The target is a (2Fe-2S) ferredoxin from Myxococcota, with the sequence: MRRFQILVCDGPSCGITHESDRLVTLLKAGIAADPELKTRCHVAAFNCFGRCSEGPNVFVRPLAPNEKGEDEPREVSGLGFYPGMTEEKVATILERHAGEGTPVAEWVEEY

The starting binder is a 123-residue nanobody (VHH): QLQLVESGGGLVQAGGSLRLSCTASGFTRGMGWFRQGPGKEREFVASIRRILGITNYADSVKGRFTISRDNAKNTLYLQMNSLKSEDTAVYYCAARSHGSPDPDTDEDIFAYWGKGTRVTVSS

Predicted starting complex, target first:
Amino acid sequence: MRRFQILVCDGPSCGITHESDRLVTLLKAGIAADPELKTRCHVAAFNCFGRCSEGPNVFVRPLAPNEKGEDEPREVSGLGFYPGMTEEKVATILERHAGEGTPVAEWVEEY
Amino acid sequence: QLQLVESGGGLVQAGGSLRLSCTASGFTRGMGWFRQGPGKEREFVASIRRILGITNYADSVKGRFTISRDNAKNTLYLQMNSLKSEDTAVYYCAARSHGSPDPDTDEDIFAYWGKGTRVTVSS
């Protein structure tokens, strides 16, 4: 089964000012309550995506087989960026991207 | 094959209350209630997601009906209060095992359906 990491921006503009702490709480709650996700999906902080004005923002990426989901990667790129996160988007991204491995095409961006 | 079994239907007087239940035989991502009244097409009533418990309601039932689920028992509930004669219908439990960005009001995203339970509201 594929493992996923969800990176939440915790840079000075995103993490201090507003909703990044709430977003982490929502993601962890959704993962913990789902038996398919709680062993395969991990939330970690990421410095700054450079798009804080469109936030709160996350990036969803697959983990390598031996990669720890708690570690912040040095850099990220590719298809997995989701700006403007909401509670409803958290639920759908957890179901589709993290749970089924399919990016939510309507919302996902290349980073 | 996921199985859904509704229960709790019956005859009730207008203004009364009724609680419907639906037991699923396995894991679901989203569940909902649809209903079909006499001579009408089936319509959305309410839905609830497994993740975060996000709910949606048809305008005609907002404030009167409450959807909930018990994930440990794989059971969906619909508490129906202030019942009206227009609530008379066969109520169907529906479920999906996959996530969808499409709205839960779209019955096509639900792959599994119960046989329905009849609710009759008398005046």
């Amino acid at each position: 089964m594929r493992r996923f990491q969800i990176l939440v921006c915790d840079g000075p503009s995103c993490g201090i000012t507003h909703e990044s702490d709430r977003l982490v709480t929502l993601l962890k709650a959704g993962i913990a309550a789902d038996p398919e996700l709680k062993t395969r999906c991990h939330v970690a902080a990421f410095n700054c995506f450079g798009r804080c004005s469109e936030g709160p923002n996350v990036f969803v990426r697959p983990l390598a087989p031996n990669e720890k989901g708690e570690d912040e990667p040095r850099e990220v790129s590719g298809l997995g960026f989701y700006p403007g996160m909401t509670e409803e988007k958290v639920a759908t991204i957890l179901e589709r991207h993290a749970g089924e491995g399919t990016p939510v095409a309507e919302w996902v961006e290349e980073y | 094959q996921l199985q859904l079994v509704e229960s709790g239907g019956g005859l009730v007087q207008a203004g009364g209350s009724l609680r419907l239940s639906c037991t699923a035989s396995g894991f679901t991502r989203g569940m909902g209630w649809f209903r079909q009244g006499p001579g009408k097409e089936r319509e959305f009533v309410a839905s609830i997601r497994r993740i975060l418990g996000i709910t949606n309601y048809a305008d005609s039932v907002k404030g009167r009906f409450t959807i909930s689920r018990d994930n440990a028992k794989n059971t969906l509930y619909l508490q129906m209060n202030s019942l009206k004669s227009e609530d008379t219908a066969v109520y169907y439990c529906a479920a999906r095992s996959h996530g969808s960005p499409d709205p839960d009001t779209d019955e096509d995203i639900f792959a599994y359906w119960g046989k329905g339970t009849r609710v009759t509201v008398s005046s």

The site is a largely helical surface of the target, where a nonpolar patch (L26, A29, G30, V90, A91, L94) is bordered by acidic residues (D34, E36, E87, E88, E95, E100). In the starting design, binder I51 and L52 cover the patch, while binder R29, R49 and R96 form salt bridges around it. Numbering is sequential along each chain and follows no antibody scheme, and every substitution is in the binder. All structures and effects on binding are computed rather than measured, and reflect how a structure prediction model judges the interface.

## Mutant 1: L52S

With L52S, the nanobody is expected to be a weaker binder than the starting design. The leucine lies against target L26, A29, G30 and V90, whereas the serine mutant cannot be placed with confidence. A small hydroxyl side chain probably leaves this nonpolar patch poorly covered.

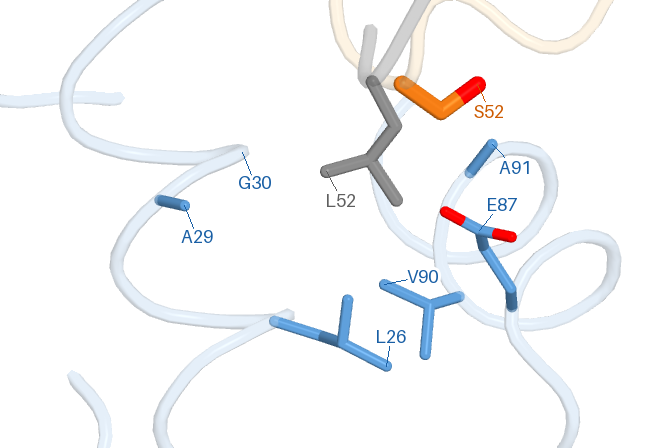
L52S laid onto the earlier pose near target L26, A29, G30 and V90, with the old side chain gray, the new one orange and target residues blue. Here and below, any dashes link polar atoms that lie close in one sampled model; the discussion ignores those that don't recur across predictions.

## Mutant 2: F27K and I51Q

Together, F27K and I51Q come out behind the starting design in the prediction. Binder F27 originally touches target E36, and I51 rests on target A91, L94 and E95. The mutant has no reliable pose. A polar amide may suit that partly nonpolar surface less well than isoleucine, but the two effects cannot be separated.

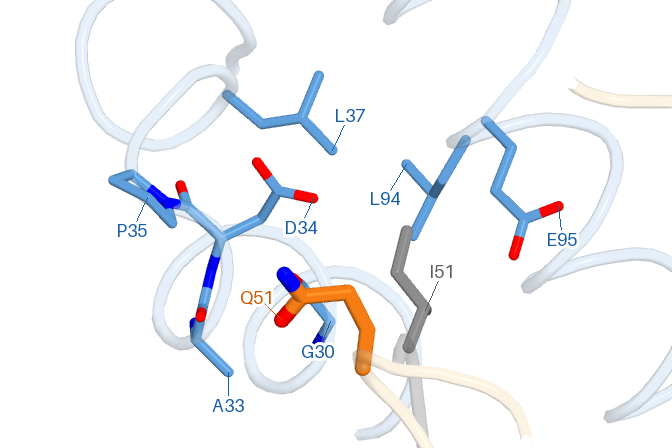
I51Q superimposed on the earlier pose, near target L37, L94 and E95.

## Mutant 3: L52E and R96L

Combining L52E with R96L weakens predicted binding relative to the start. The first puts a charge where leucine covers the target's nonpolar patch, and the second removes a salt bridge to target E95. Either could explain why the model finds no convincing arrangement.

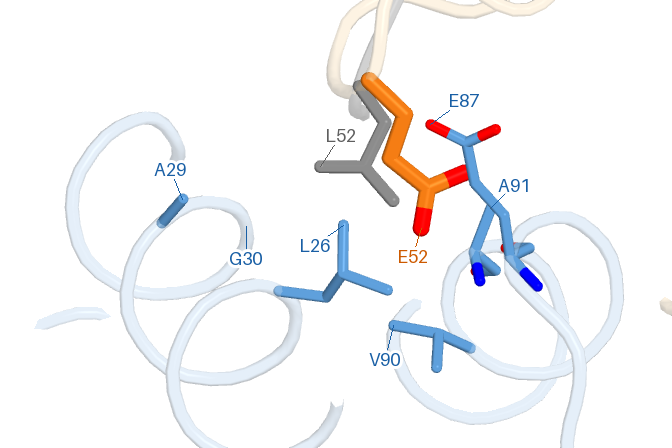
L52E laid onto the earlier pose, facing target L26, A29, G30 and V90.

## Mutant 4: F27I and L52M

The prediction places F27I with L52M behind the starting design. Both positions stay hydrophobic, yet the pose that holds them against target E36 and the nonpolar patch becomes uncertain. Side-chain shape may therefore matter at one or both.

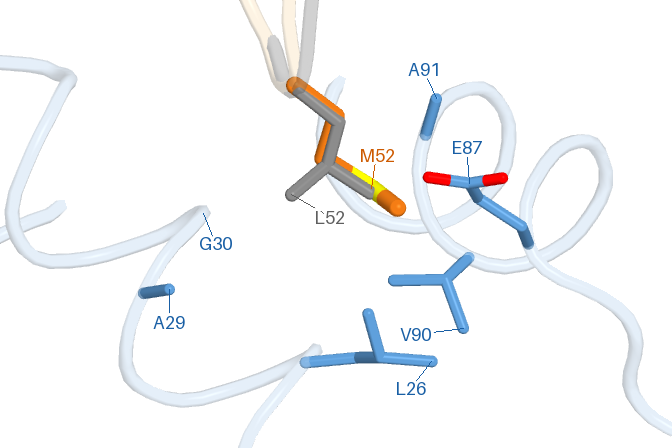
L52M beside target L26, A29, G30 and V90.

## Mutant 5: I54D and R96K

The mutant carrying I54D and R96K is expected to bind more weakly than the start. Binder I54 lies along target E87 and E88, which would plausibly repel an aspartate. Lysine keeps the charge of binder R96 but lacks the guanidinium group that pairs with target E95. No dependable pose emerges, and neither substitution is isolated.

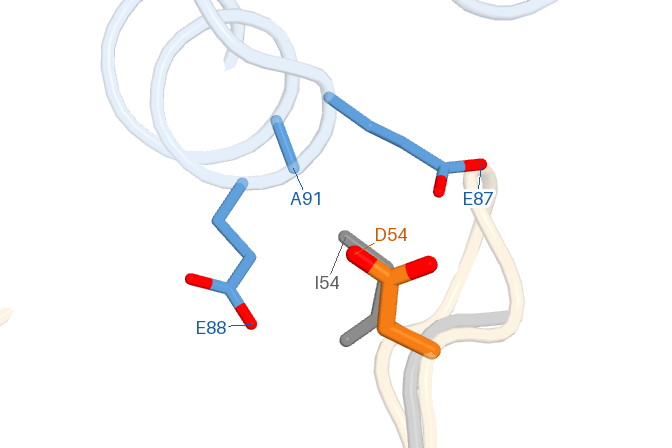
I54D overlaid on the earlier pose, with target E87, E88 and A91.

## Mutant 6: G99E

On its own, G99E falls behind the start in the prediction. The backbone of binder G99 hydrogen-bonds to target E100, while the mutant's placement is unresolved. Glutamate may be repelled by E100, or may disfavor a loop conformation that glycine adopts easily.

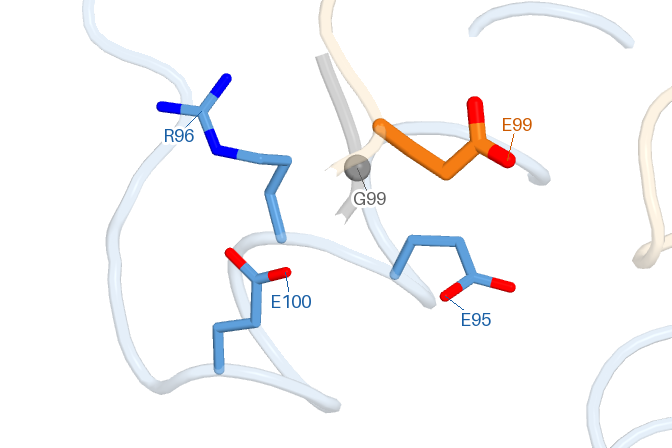
G99E near target E95, R96 and E100.

## Mutant 7: R49K

R49K is expected to give a stronger binder, and this mutant becomes the best design so far. Arginine forms a hydrogen bond to target T92 and a salt bridge to target E95; lysine instead rests against target E88 and A91. The positive charge remains near an acidic surface, but the exchange of contacts does not explain the gain.

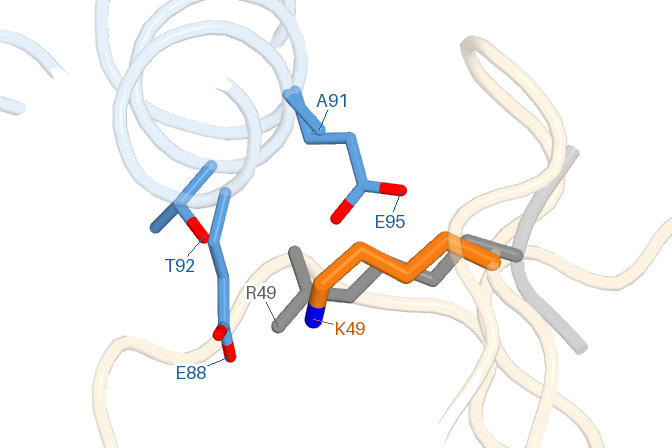
R49K among target E88, A91, T92 and E95.

## Mutant 8: I54Y and R96A

Added to the K49 design, I54Y and R96A come out far behind in the prediction. Alanine cannot maintain the salt bridge to target E95, and tyrosine brings a bulky ring to the spot where isoleucine touches target E87. The complex is no longer modelled with confidence, and either change may be responsible.

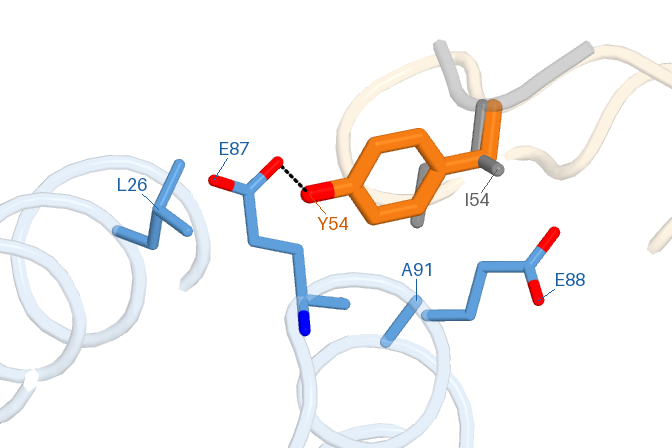
I54Y with target L26, E87, E88 and A91.

## Mutant 9: K49W

K49W is expected to make a much weaker binder than the best design so far. The lysine's contacts with target E88 and A91 give way to an uncertain pose. This single change suggests that a flexible cation suits the acidic surroundings better than a large, neutral ring.

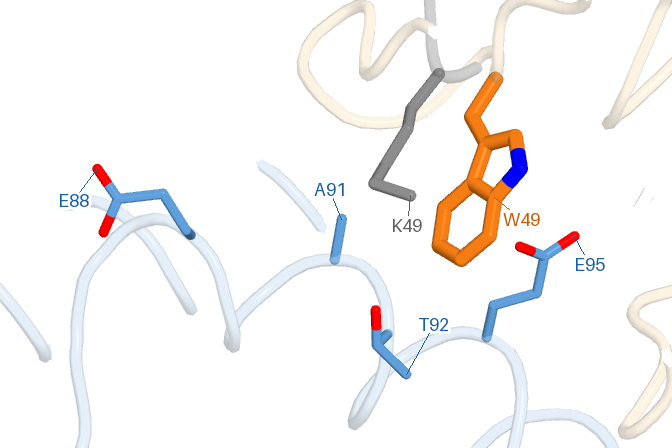
K49W beside target E88, A91, T92 and E95.

## Mutant 10: K49R and S97V

K49R with S97V comes out ahead of the K49 design in the prediction, and both are carried forward. The restored arginine touches target A91 and regains its bonds to target T92 and E95. Binder S97 only grazes target E100, and V97 has no consistent partner. Elsewhere, binder R29 gains salt bridges to target D34 and E36, and binder F27 meets target P35. Binder I51 loses contact with target E95, as does binder P101 with target V104 and E106.

This mutant differs from the start only by S97V, so its advantage over the start belongs to valine. The effect is presumably indirect, perhaps through the β-branched side chain restricting the loop's shape.

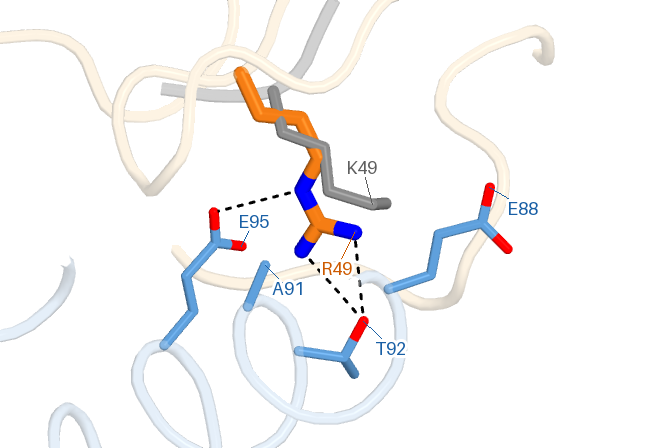
K49R facing target E88, A91, T92 and E95.

## Mutant 11: R96S

Predicted binding drops sharply when R96S is introduced into the V97 design. Serine is short and uncharged, so it cannot replace the salt bridge to target E95, and no reliable pose remains. With nothing else altered, this is direct evidence that the prediction depends on binder R96.

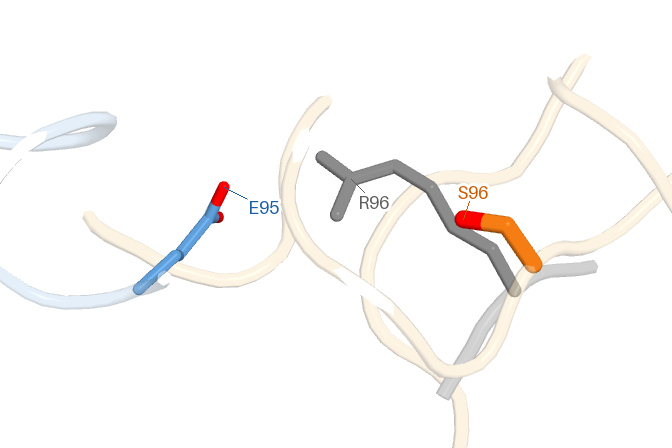
Binder R96S opposite target E95.

## Mutant 12: R49Y and D102M

R49Y and D102M leave the nanobody far behind the best design so far in the prediction. Before the change, binder R49 engages target A91, T92 and E95, and binder D102 touches target E88; afterwards the placement is doubtful. An aromatic residue at 49 may again be unfavorable, although methionine could contribute.

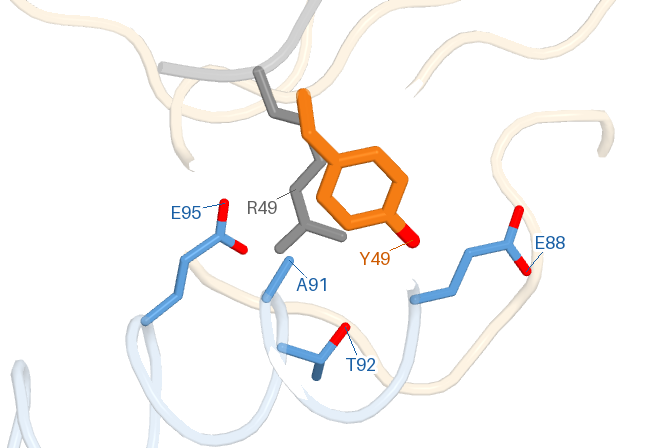
R49Y near target E88, A91, T92 and E95.

## Mutant 13: I54R and R96E

A much weaker binder is expected from I54R with R96E. Arginine at 54 might seem to complement target E87 and E88, which isoleucine contacts, but glutamate at 96 replaces the partner of target E95 with a like charge. The pose is poorly defined, and the probable cost of losing binder R96 obscures any effect of I54R.

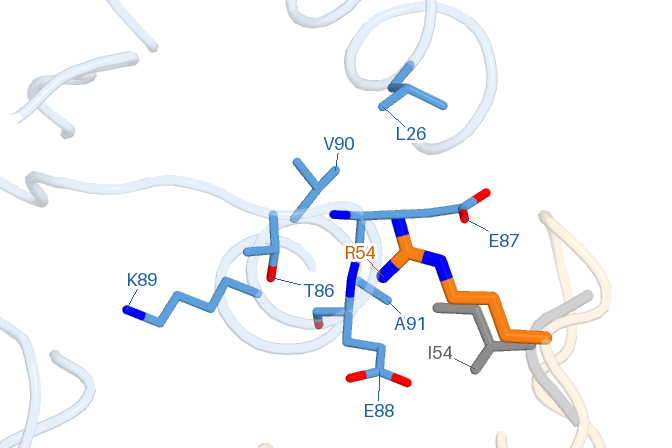
I54R laid onto the earlier pose, beside target E87, E88 and A91.

## Mutant 14: R49W and D102R

The pair R49W and D102R comes out far behind the V97 design in the prediction. Tryptophan lies against target A91 and T92 without arginine's hydrogen bond or salt bridge, and binder position 102 gives up its contact with target E88. Binder I51 regains target E95, while binder L52 loses target L26. The missing polar bonds may contribute, but lysine is tolerated without them, so lost charge or added bulk at 49 seems a likelier cause.

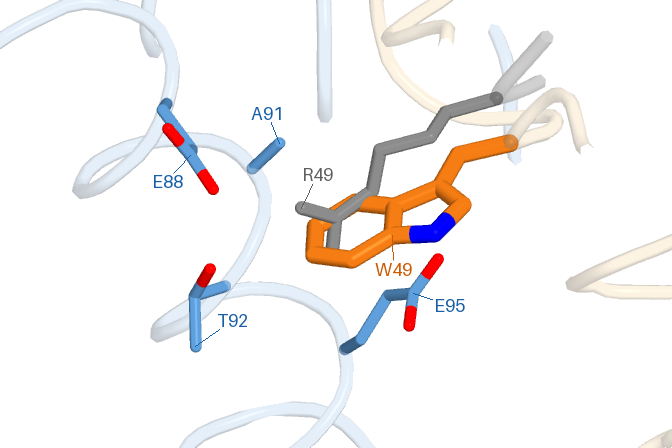
R49W with target E88, A91, T92 and E95.

## Mutant 15: R50I and G99R

With R50I and G99R, binding is predicted to be much weaker than for the best design so far. Binder R50 hydrogen-bonds to the backbone of target A33, which an isoleucine side chain cannot do. Arginine at 99 may disturb the backbone bond to target E100 despite its complementary charge. The mutant has no settled pose, and the cost cannot be divided between the changes.

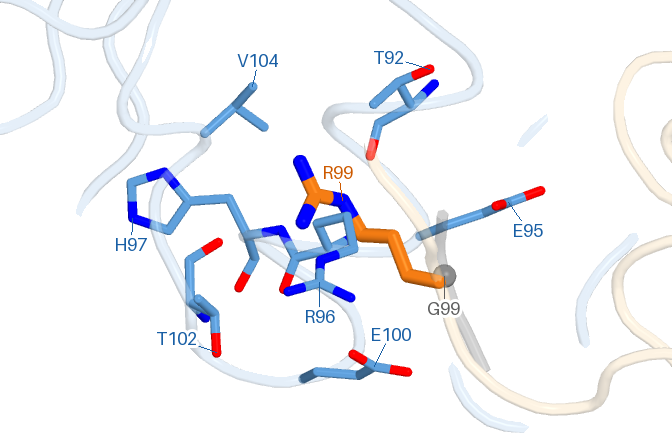
G99R superimposed on the earlier pose, near target E95, R96 and E100.

## Mutant 16: R29N and D102R

R29N and D102R together come out ahead in the prediction, joining S97V in the best design so far. Binder N29 still touches target E95 but gives up arginine's salt bridges to target D34, E36 and E100. Binder R102 has no steady contact, whereas D102 touches target E88. Binder R50 trades its bond to target A33 for a salt bridge with target D34. In addition, binder I51 exchanges target G30 for E95, binder P101 regains target E106, and binder F27 leaves target P35.

Asparagine may free D34 to pair with R50, and D102R may improve the charge match with this acidic surface. Neither is tested alone, so the gain belongs to the pair.

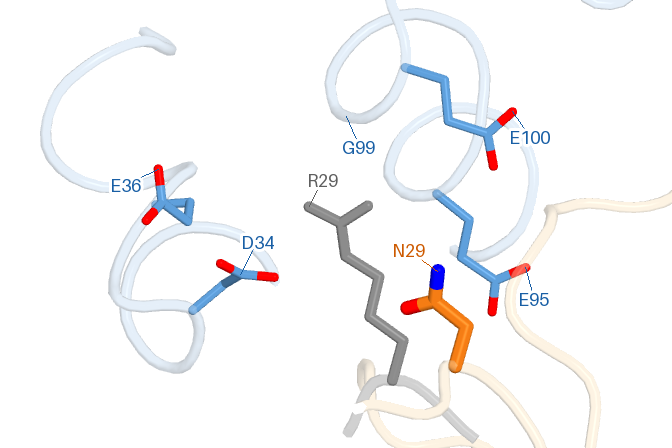
R29N beside target D34, E36, E95 and E100.

## Mutant 17: R50Y and G99A

In this new background, R50Y with G99A is expected to yield a far weaker binder. Tyrosine removes the salt bridge to target D34, and even alanine's methyl group may hinder the backbone hydrogen bonds from binder G99 to target R96 and E100. The modelled complex is too uncertain to confirm either explanation.

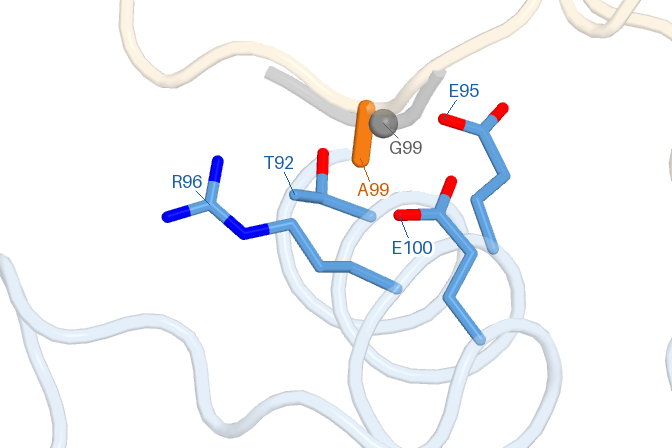
G99A overlaid on the earlier pose, with target T92, E95, R96 and E100.

## Mutant 18: R50Y and I51F

Paired with I51F, R50Y trails the best design so far by a wide margin in the prediction. Besides the loss of the bridge to target D34, phenylalanine may crowd the space that isoleucine fills against target A91, L94 and E95. No trustworthy pose results, and the separate effect of I51F is unknown.

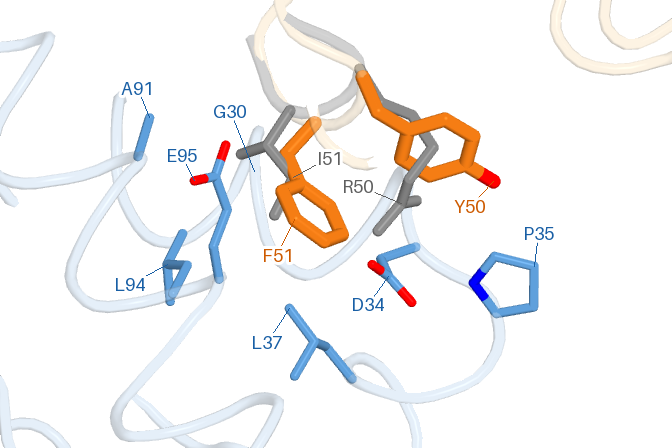
I51F and R50Y laid onto the earlier pose, near target D34, A91, L94 and E95.

## Mutant 19: R50T

R50T alone comes out far behind the best design so far in the prediction. Threonine has neither the reach nor the charge to form arginine's salt bridge with target D34, and the binder's placement becomes uncertain. Losing R50 could thus be enough to explain both R50Y mutants.

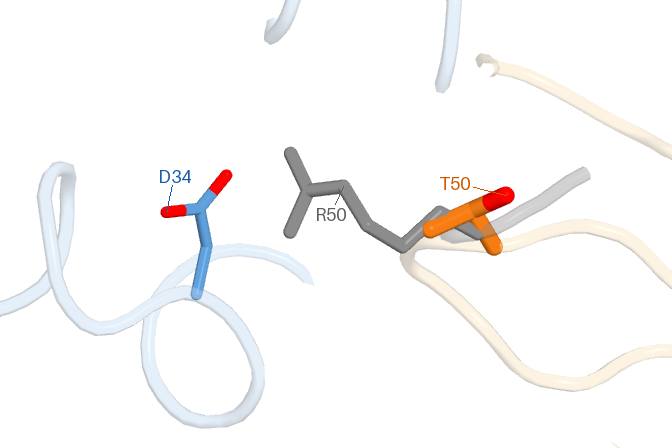
R50T opposite target D34.

## The best design and its interface

The best design overall is mutant 16, which differs from the start by R29N, S97V and D102R. Its interface is modelled with confidence, and it is expected to be a much stronger binder than the start. Its sequence is: QLQLVESGGGLVQAGGSLRLSCTASGFTNGMGWFRQGPGKEREFVASIRRILGITNYADSVKGRFTISRDNAKNTLYLQMNSLKSEDTAVYYCAARVHGSPRPDTDEDIFAYWGKGTRVTVSS

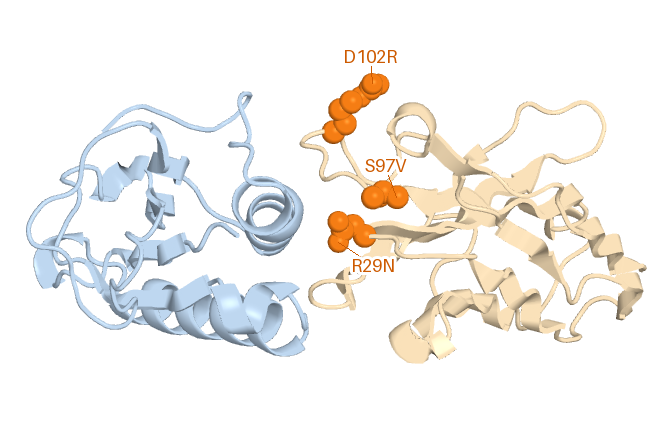
The whole final complex, with the target pale blue, the binder pale orange and the side chains that differ from the start as orange spheres.

Against this target, the predictions favor aliphatic side chains at the center of the interface: binder I51 on target A91, L94 and E95, binder L52 on target A29 and G30, and binder I54 along target E87 and E88. The evidence is clearest for L52, since the other two change only in double mutants.

Around them, the predictions favor long, positively charged side chains. Binder R50 pairs with target D34 and binder R96 with target E95, while position 49 accepts arginine or lysine. More salt bridges are not always better, as the best design has asparagine at 29. In the binder's long third loop, the preferred residues are valine at 97 and glycine at 99, whose backbone bonds to target R96 and E100, with binder P101 resting on target E106 and W107. Arginine at 102 is favored in combination with N29.

The changes to avoid, according to the predictions, are aromatic rings at binder position 49, small polar or acidic residues at 52, an acid at 99, and the loss of arginine at 50 or 96.